# Shaping a nanobody against Rpo5

Picture an isoleucine near the end of a helix, its branched, greasy side chain right next to a charged lysine. It belonged to our target, DNA-directed RNA polymerase subunit Rpo5.

The target sequence: MKFKLQDHMLVPKHEVLSKEEAEELLKILGIGKEQLPKIKADDPIAKEIGAKPGDIVKITRKSLTAGESVFYRLVV

The starting nanobody: EVQLVESGGGVVQPGGSLRLSCAASGFTLSNYIMAWYRQAAGIERELIASIINDGSTNYVDSVKGRFTISRDNSENTMYLQMNSLRAEDTGLYYCARPELSKGGLSYWGQGTLVTVSS

Here is the predicted structure of the unmutated complex.
């Protein structure tokens, strides 16, 4: 049985956006992908979800005290 | 439940200023990407400014240098400072927590009307 890092309650959920979703995000925000914060392709979470350089990753954190937050990062 | 309430709209002469407010409830505003949109009569809503989680801001060209988006995390409120207003800035202004189409519904306020006329 393989343990996934994302199954741990302290690790935020990471999802690779489709090409269409990434284009929609950039239009909604009015930015280029270079303006996003970065995550490296060799990051253990990026490897686990199969993220490749150029992909955009949606990161969802749920906290009992701080509530839900959503971040986006560019894989490099 | 998520609510966004805009205020601060009104009638102003060309060259004037207005400050719009967007009070958020049901979520922590700084945990999300937030934006201001405007809609003139008979036209689609257009993005005018956005602010992301780290405080970085972006503006469309037509408002750069005249409008400033900001937020006050202690008040859970976003602002739009509008200076040097022009007739073409007339419209209904919405604050929003935009979401991807597949990621769920975007949340919008009711809108606050800005009229720029002499």
């Amino acid at each position: 049985m393989k343990f996934k890092l994302q199954d741990h309650m302290l690790v935020p959920k990471h999802e690779v956006l489709s090409k269409e979703e990434a284009e929609e995000l950039l239009k909604i925000l009015g930015i280029g992908k270079e303006q996003l914060p970065k995550i490296k392709a060799d990051d253990p979470i990026a490897k686990e979800i199969g993220a490749k350089p150029g992909d955009i990753v949606k990161i969802t954190r749920k906290s009992l005290t701080a509530g839900e937050s959503v971040f986006y990062r560019l894989v490099v | 439940e998520v609510q966004l309430v805009e205020s601060g709209g009104g009638v102003v002469q060309p060259g004037g200023s207005l400050r719009l407010s967007c009070a958020a409830s049901g979520f922590t505003l700084s945990n999300y990407i937030m934006a201001w949109y405007r809609q003139a009569a008979g036209i689609e809503r257009e993005l005018i400014a956005s602010i992301i989680n780290d405080g970085s801001t972006n503006y469309v060209d037509s408002v750069k240098g005249r409008f400033t988006i900001s937020r006050d995390n202690s008040e859970n409120t976003m602002y739009l400072q509008m200076n040097s207003l022009r007739a073409e800035d007339t419209g209904l202004y919405y604050c929003a927590r935009p979401e991807l189409s597949k990621g769920g519904l975007s949340y919008w306020g009711q809108g606050t009307l800005v009229t720029v006329s002499s």

That isoleucine was target I28, with each chain numbered sequentially rather than by an antibody scheme. Every structure and outcome I'll describe was computed, and none was verified by measurement. A script made each mutant by applying swaps to the working design, the best binder so far, within its binding loops, CDR1, CDR2 and CDR3.

## Mutant 1

We began with N to S at position 53 in CDR2, plus L to D at 100 and S to P at 101 in CDR3. My read on the prediction: probably a loss in affinity. Neither this mutant nor the starting nanobody had a reliable placement on the target, so contacts couldn't explain it.

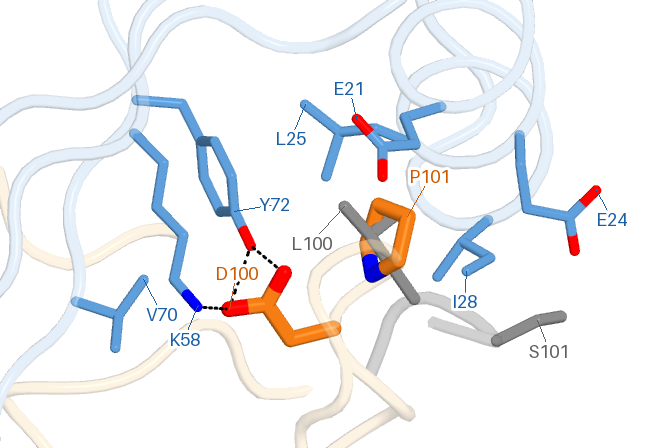
L to D at 100 and S to P at 101 near target E21, L25 and K58, with old side chains gray, new ones orange and target residues blue. Each close-up shows one of several predicted models, with close polar atoms joined by dashes; some don't hold up in repeat predictions, and the text doesn't count them.

## Mutant 2

Modeling suggested that, after swapping E to G at position 99 and L to I at 100, the binder roughly retained its affinity. CDR3 shed a charge and reshaped a hydrophobic side chain, but its placement remained uncertain. We kept the starting sequence.

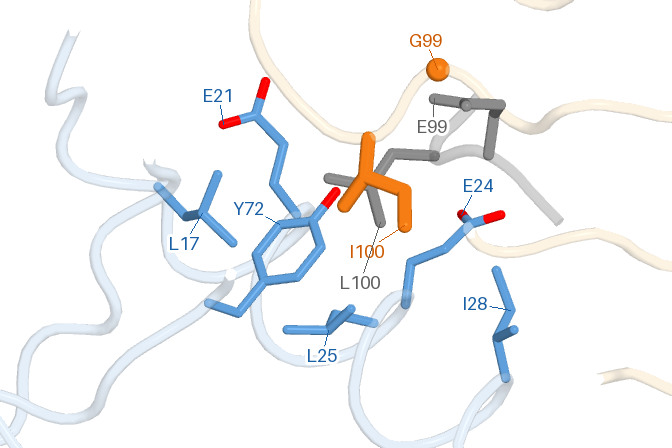
E to G at 99 and L to I at 100, with target E24, L25 and Y72.

## Mutant 3

Next came N to F at position 31 in CDR1, with P to Q at 98 and K to Q at 102 in CDR3. In short, predicted binding went down. An added ring and a neutralized lysine yielded no trustworthy interface to interpret, and the swaps were dropped.

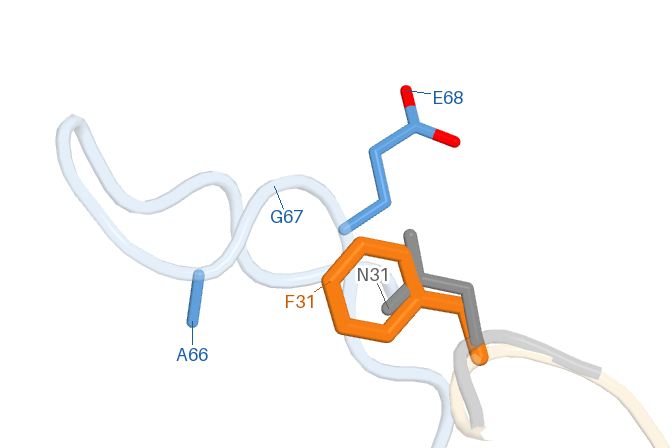
N to F at 31 near target A66, G67 and E68, with the old binder laid onto the new pose.

## Mutant 4

For the binder carrying N to I at position 53 and G to W at 103, predicted association was disfavored relative to the working design. Extra hydrophobic bulk in CDR2 and CDR3 still left the nanobody without a convincing seat.

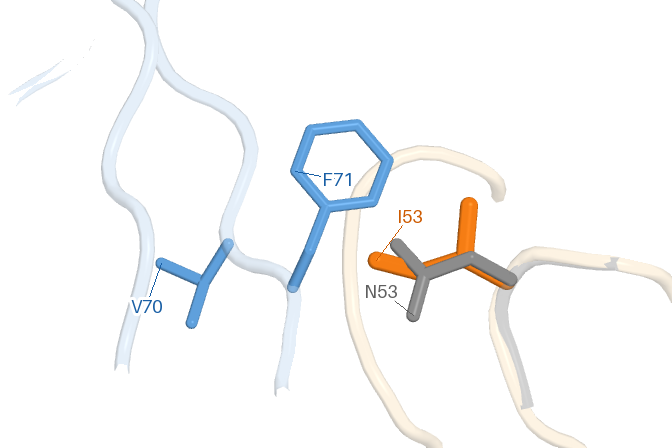
N to I at 53, beside target V70 and F71.

## Mutant 5

Now take N to F at position 53, N to L at 58 and S to Y at 101. I read the model as showing a probable loss in affinity. Small polar groups gave way to greasier ones, but the pose stayed unresolved. We still held the starting sequence.

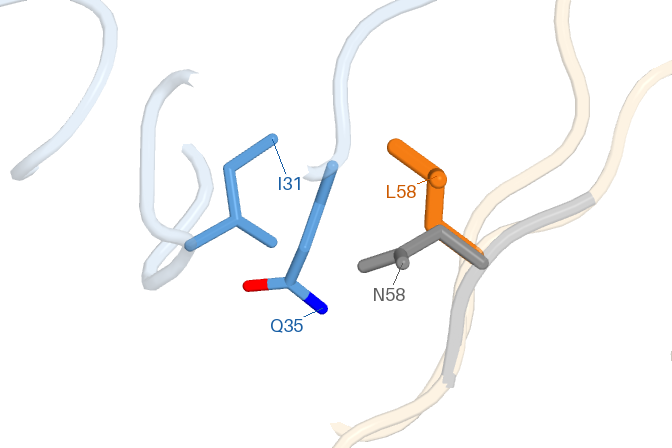
N to L at 58 near target I31 and Q35, with the old binder laid onto the new pose.

## Mutant 6

Modeling suggested that, upon swapping P to I at position 98 and E to D at 99, the binder gained a great deal of affinity. A well-defined complex appeared. In CDR3, I98 rested against target I28, and D99 formed a salt bridge with target K58.

Why might that work? Replacing proline frees the backbone, and isoleucine offers a hydrophobic partner for its counterpart on the target helix. Aspartate keeps glutamate's charge on a shorter, less mobile arm. The swaps arrived together, so I couldn't divide the credit. This became the working design.

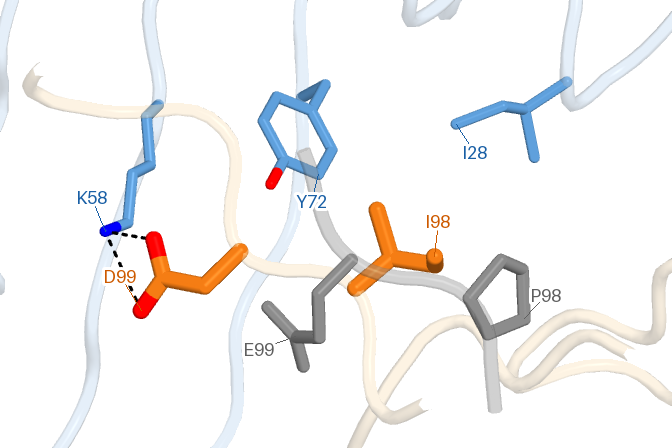
P to I at 98 and E to D at 99, with target I28, K58 and Y72.

## Mutant 7

Here we had I to L at position 52, N to L at 58 and G to S at 103. The direction of predicted binding: steeply downward. Binder I52 had grazed target L29, and G103 had no steady partner. Binder N58, however, had hydrogen-bonded to the backbone of target I28 and leaned on target L29 and G30. Leucine's side chain cannot make that bond, which may be why the pose became uncertain.

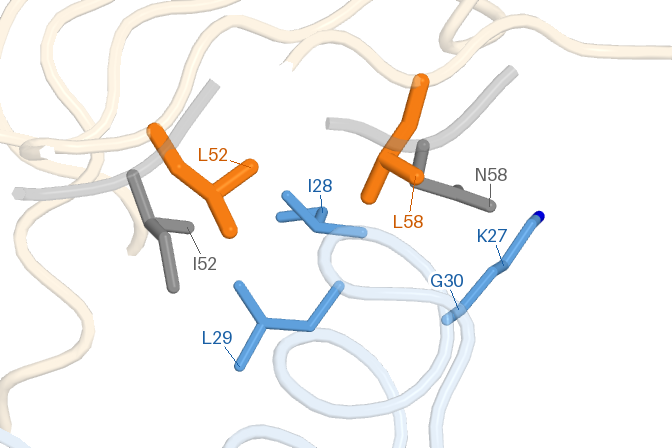
N to L at 58 and I to L at 52, with target I28, L29 and G30.

## Mutant 8

With G to N at position 103 and L to I at 105, predicted association was on par with the working design. Neither CDR3 position had held a steady contact. Afterward, N103 brushed target E15, I105 stayed free, and binder L100 reached target I28. Those additions brought no clear benefit, and neither swap was kept.

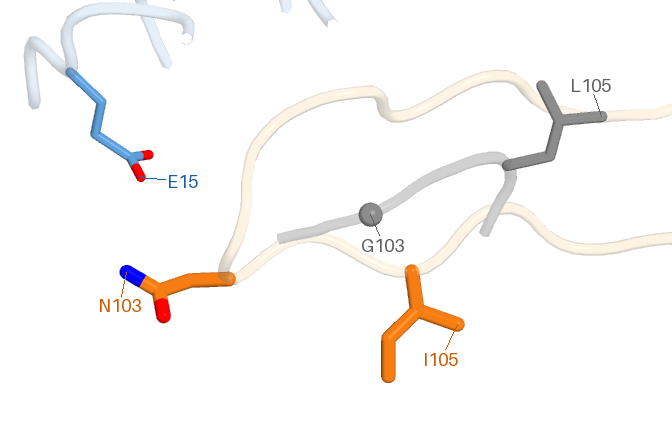
G to N at 103 and L to I at 105, with target E15 and the old binder laid onto the new pose.

## Mutant 9

Consider N to Y at position 31, N to V at 58 and L to D at 100. My read: probably a large loss in modeled affinity. No dependable pose survived. The side chains of binder N31 and N58 had bonded to the target backbone at A66 and I28, while L100 had nestled against target E24 and L25. Aspartate there would put like charges together and remove hydrophobic packing, though any of the swaps could have hurt.

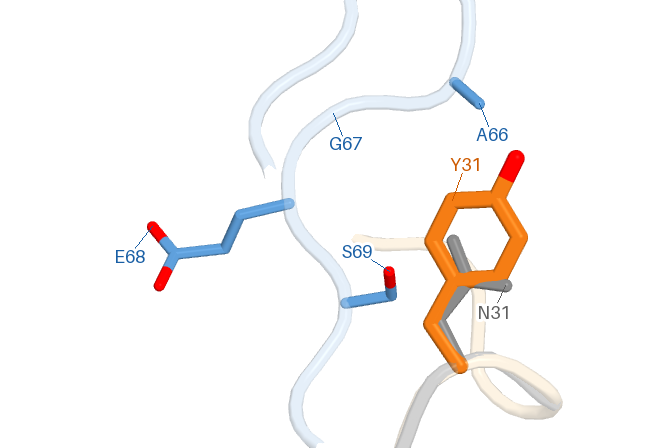
N to Y at 31 near target A66 and S69, with the mutant laid onto the earlier pose.

## Mutant 10

After S to T at position 50, S to F at 101 and L to G at 105, modeling suggested that the binder lost affinity. T50 still touched target I28, but the hydrogen bonds from binder positions 50 and 58 to that residue's backbone disappeared. F101 spread across target E15, L17 and K58, giving up serine's hydrogen bond to the lysine. Position 105 remained unengaged. Perhaps the broader packing couldn't repay the lost bonds. Mutant 6 remained the working design.

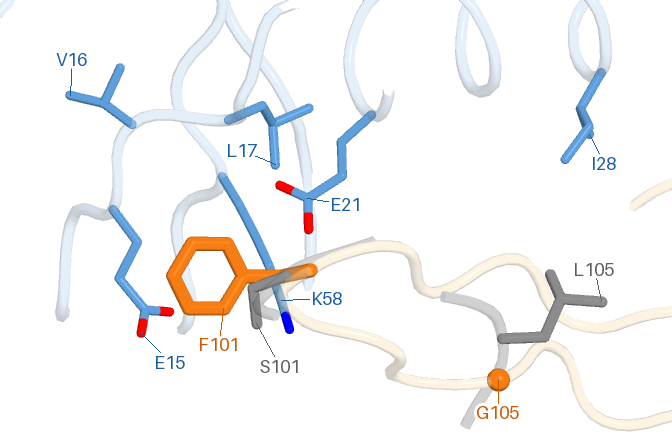
S to F at 101 and L to G at 105, with target E15, L17 and K58.

## Mutant 11

Then came N to S at position 31, K to D at 102 and S to A at 106. In a word, predicted binding rose. S31 lost asparagine's bond to target A66, but kept its packing against target S69 and its backbone pairing with target V70. D102 bonded to target E21 through its own backbone, as lysine had. A106, like the serine, made no lasting contact, while binder L105 newly met target E24.

That packing may have helped, but the contacts offered no clean explanation. All three swaps went forward.

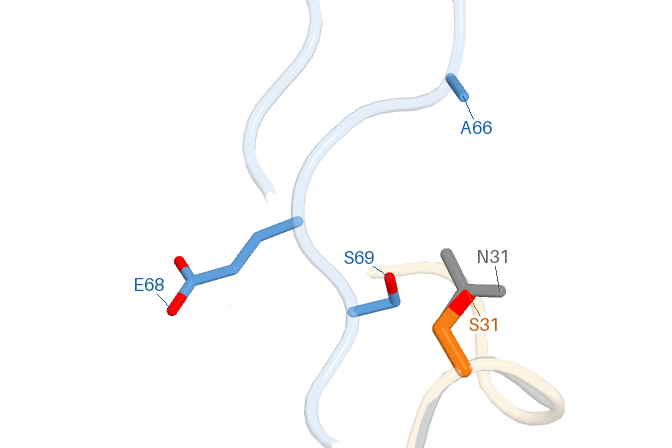
N to S at 31, with target A66, E68 and S69.

## Mutant 12

For the binder carrying T to L at position 28, Y to F at 32 and I to L at 33, predicted association was strongly disfavored. The model could no longer place it reliably. In CDR1, T28 had skimmed target A66, Y32 had covered target E68 and V70, and I33 had fitted against target L29 and Y72. Losing hydroxyls or moving a methyl branch might have spoiled that fit.

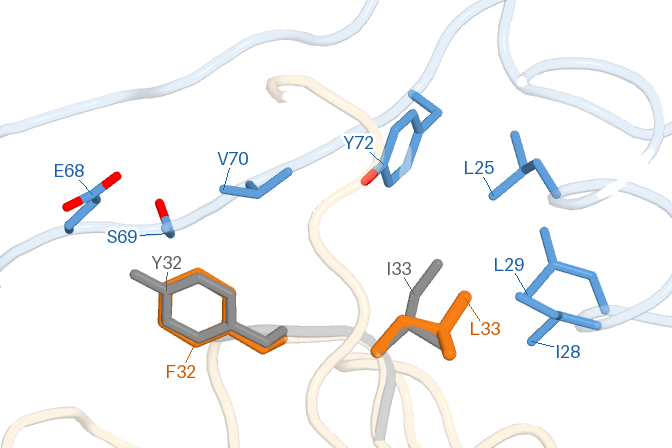
I to L at 33 and Y to F at 32 near target L29, E68 and Y72, with the mutant laid onto the earlier pose.

## Mutant 13

What about I to T at position 52, D to G at 54 and G to R at 104? My read on the prediction: probably a gain in affinity. T52 only grazed target L29, as isoleucine had, and positions 54 and 104 stayed clear of the target. Elsewhere, binder L100 picked up target L17, while S101 lost its hydrogen bond to target K58. I suspected an indirect effect of loop shape or charge, but couldn't pin it down. This became the working design.

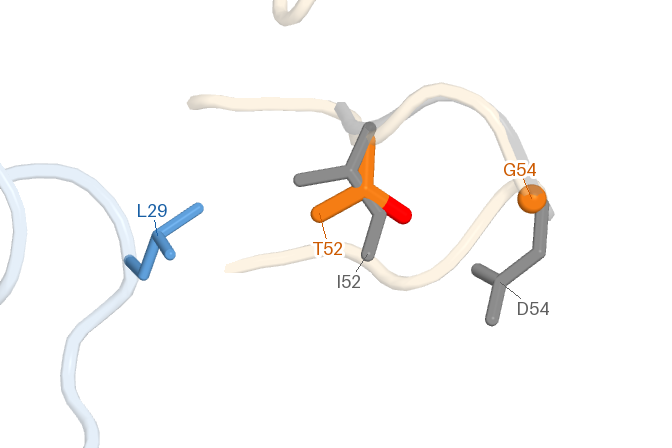
I to T at 52 and D to G at 54, with target L29.

## Mutant 14

Modeling suggested that, upon swapping T to Q at position 52, N to R at 53 and N to S at 58, the binder lost much of its affinity. Its placement became unreliable. Position 52 had been peripheral, but binder N53 and N58 had hydrogen-bonded to the target backbone at V70 and I28. Arginine was plausibly too long for that job, and serine too short.

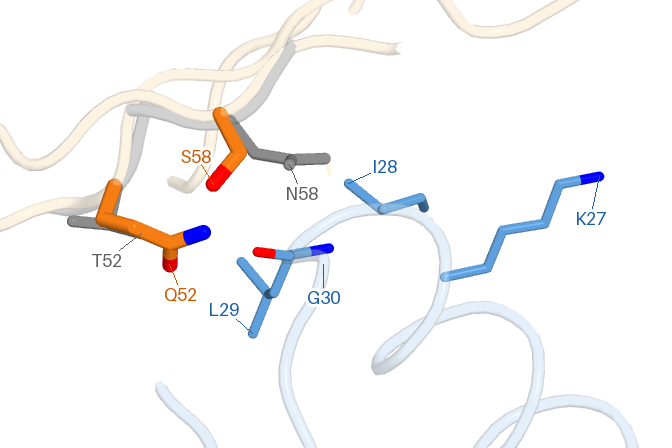
N to S at 58 and T to Q at 52 near target I28 and L29, with the mutant laid onto the earlier pose.

## Mutant 15

The swaps here were R to E at position 104 and L to F at 105. The summary: predicted binding fell sharply. Binder R104 had been free, and L105 had rested on target E24. Now the nanobody sat differently, with E104 against target S69 and F71, and F105 against target L29 and Y72 while pairing backbones with target V70. These new contacts apparently came at the expense of a better arrangement.

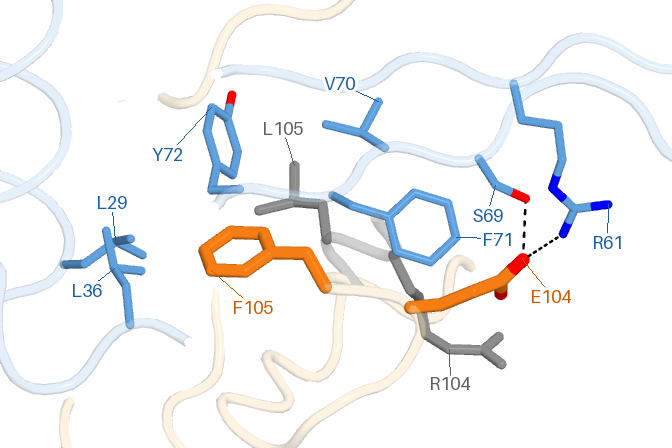
L to F at 105 and R to E at 104 near target L29, S69 and Y72, with the old binder laid onto the new pose.

## Mutant 16

With N to M at position 53, L to R at 100 and D to N at 102, predicted association was far less favorable than for the working design. No clear pose remained. Binder L100 had lain among target L17, E21, E24, L25 and Y72, a partly greasy patch that might resist arginine despite its glutamates. Methionine also removed the amide that bonded to target V70. Position 102 had used its backbone, making it a less likely culprit.

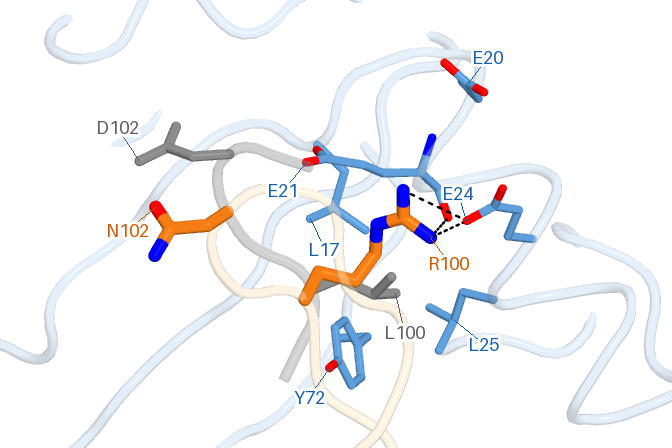
L to R at 100 and D to N at 102, with target L17, E21, L25 and Y72.

## What this target wanted

Mutant 13 was the best design, predicted to bind far better than the start. It combined the swaps from mutants 6, 11 and 13.

Its sequence: EVQLVESGGGVVQPGGSLRLSCAASGFTLSSYIMAWYRQAAGIERELIASITNGGSTNYVDSVKGRFTISRDNSENTMYLQMNSLRAEDTGLYYCARIDLSDGRLAYWGQGTLVTVSS

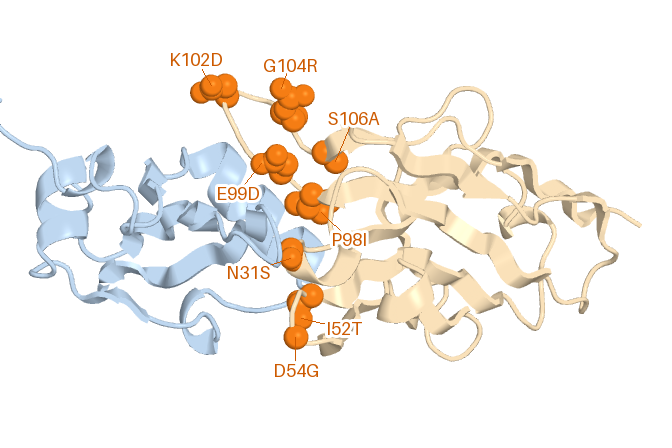
The final complex, with the target pale blue, the binder pale orange and side chains that differ from the start as orange spheres.

So what should you take home? The predictions favored aliphatic side chains along the target helix: binder I98 and framework L47 on target I28, I33 on target L29 and Y72, L100 around target L25, and L105 on target E24. Beside them, they favored a short acid, D99, facing target K58.

They also favored compact polar groups that could reach the target's backbone: binder S50 and N58 at target I28, N53 at target V70, and T28 at target A66. Along the target strand, small binder S31 paired backbones with V70, while binder Y32 both packed and hydrogen-bonded at E68.

Because swaps always came in groups, my cautions are inferences. The predictions argued against charge at binder position 100, against replacing N53 or N58, and against rings at 31, 101 or 105. Above all, they favored preserving the backbone hydrogen bonds over adding bulk.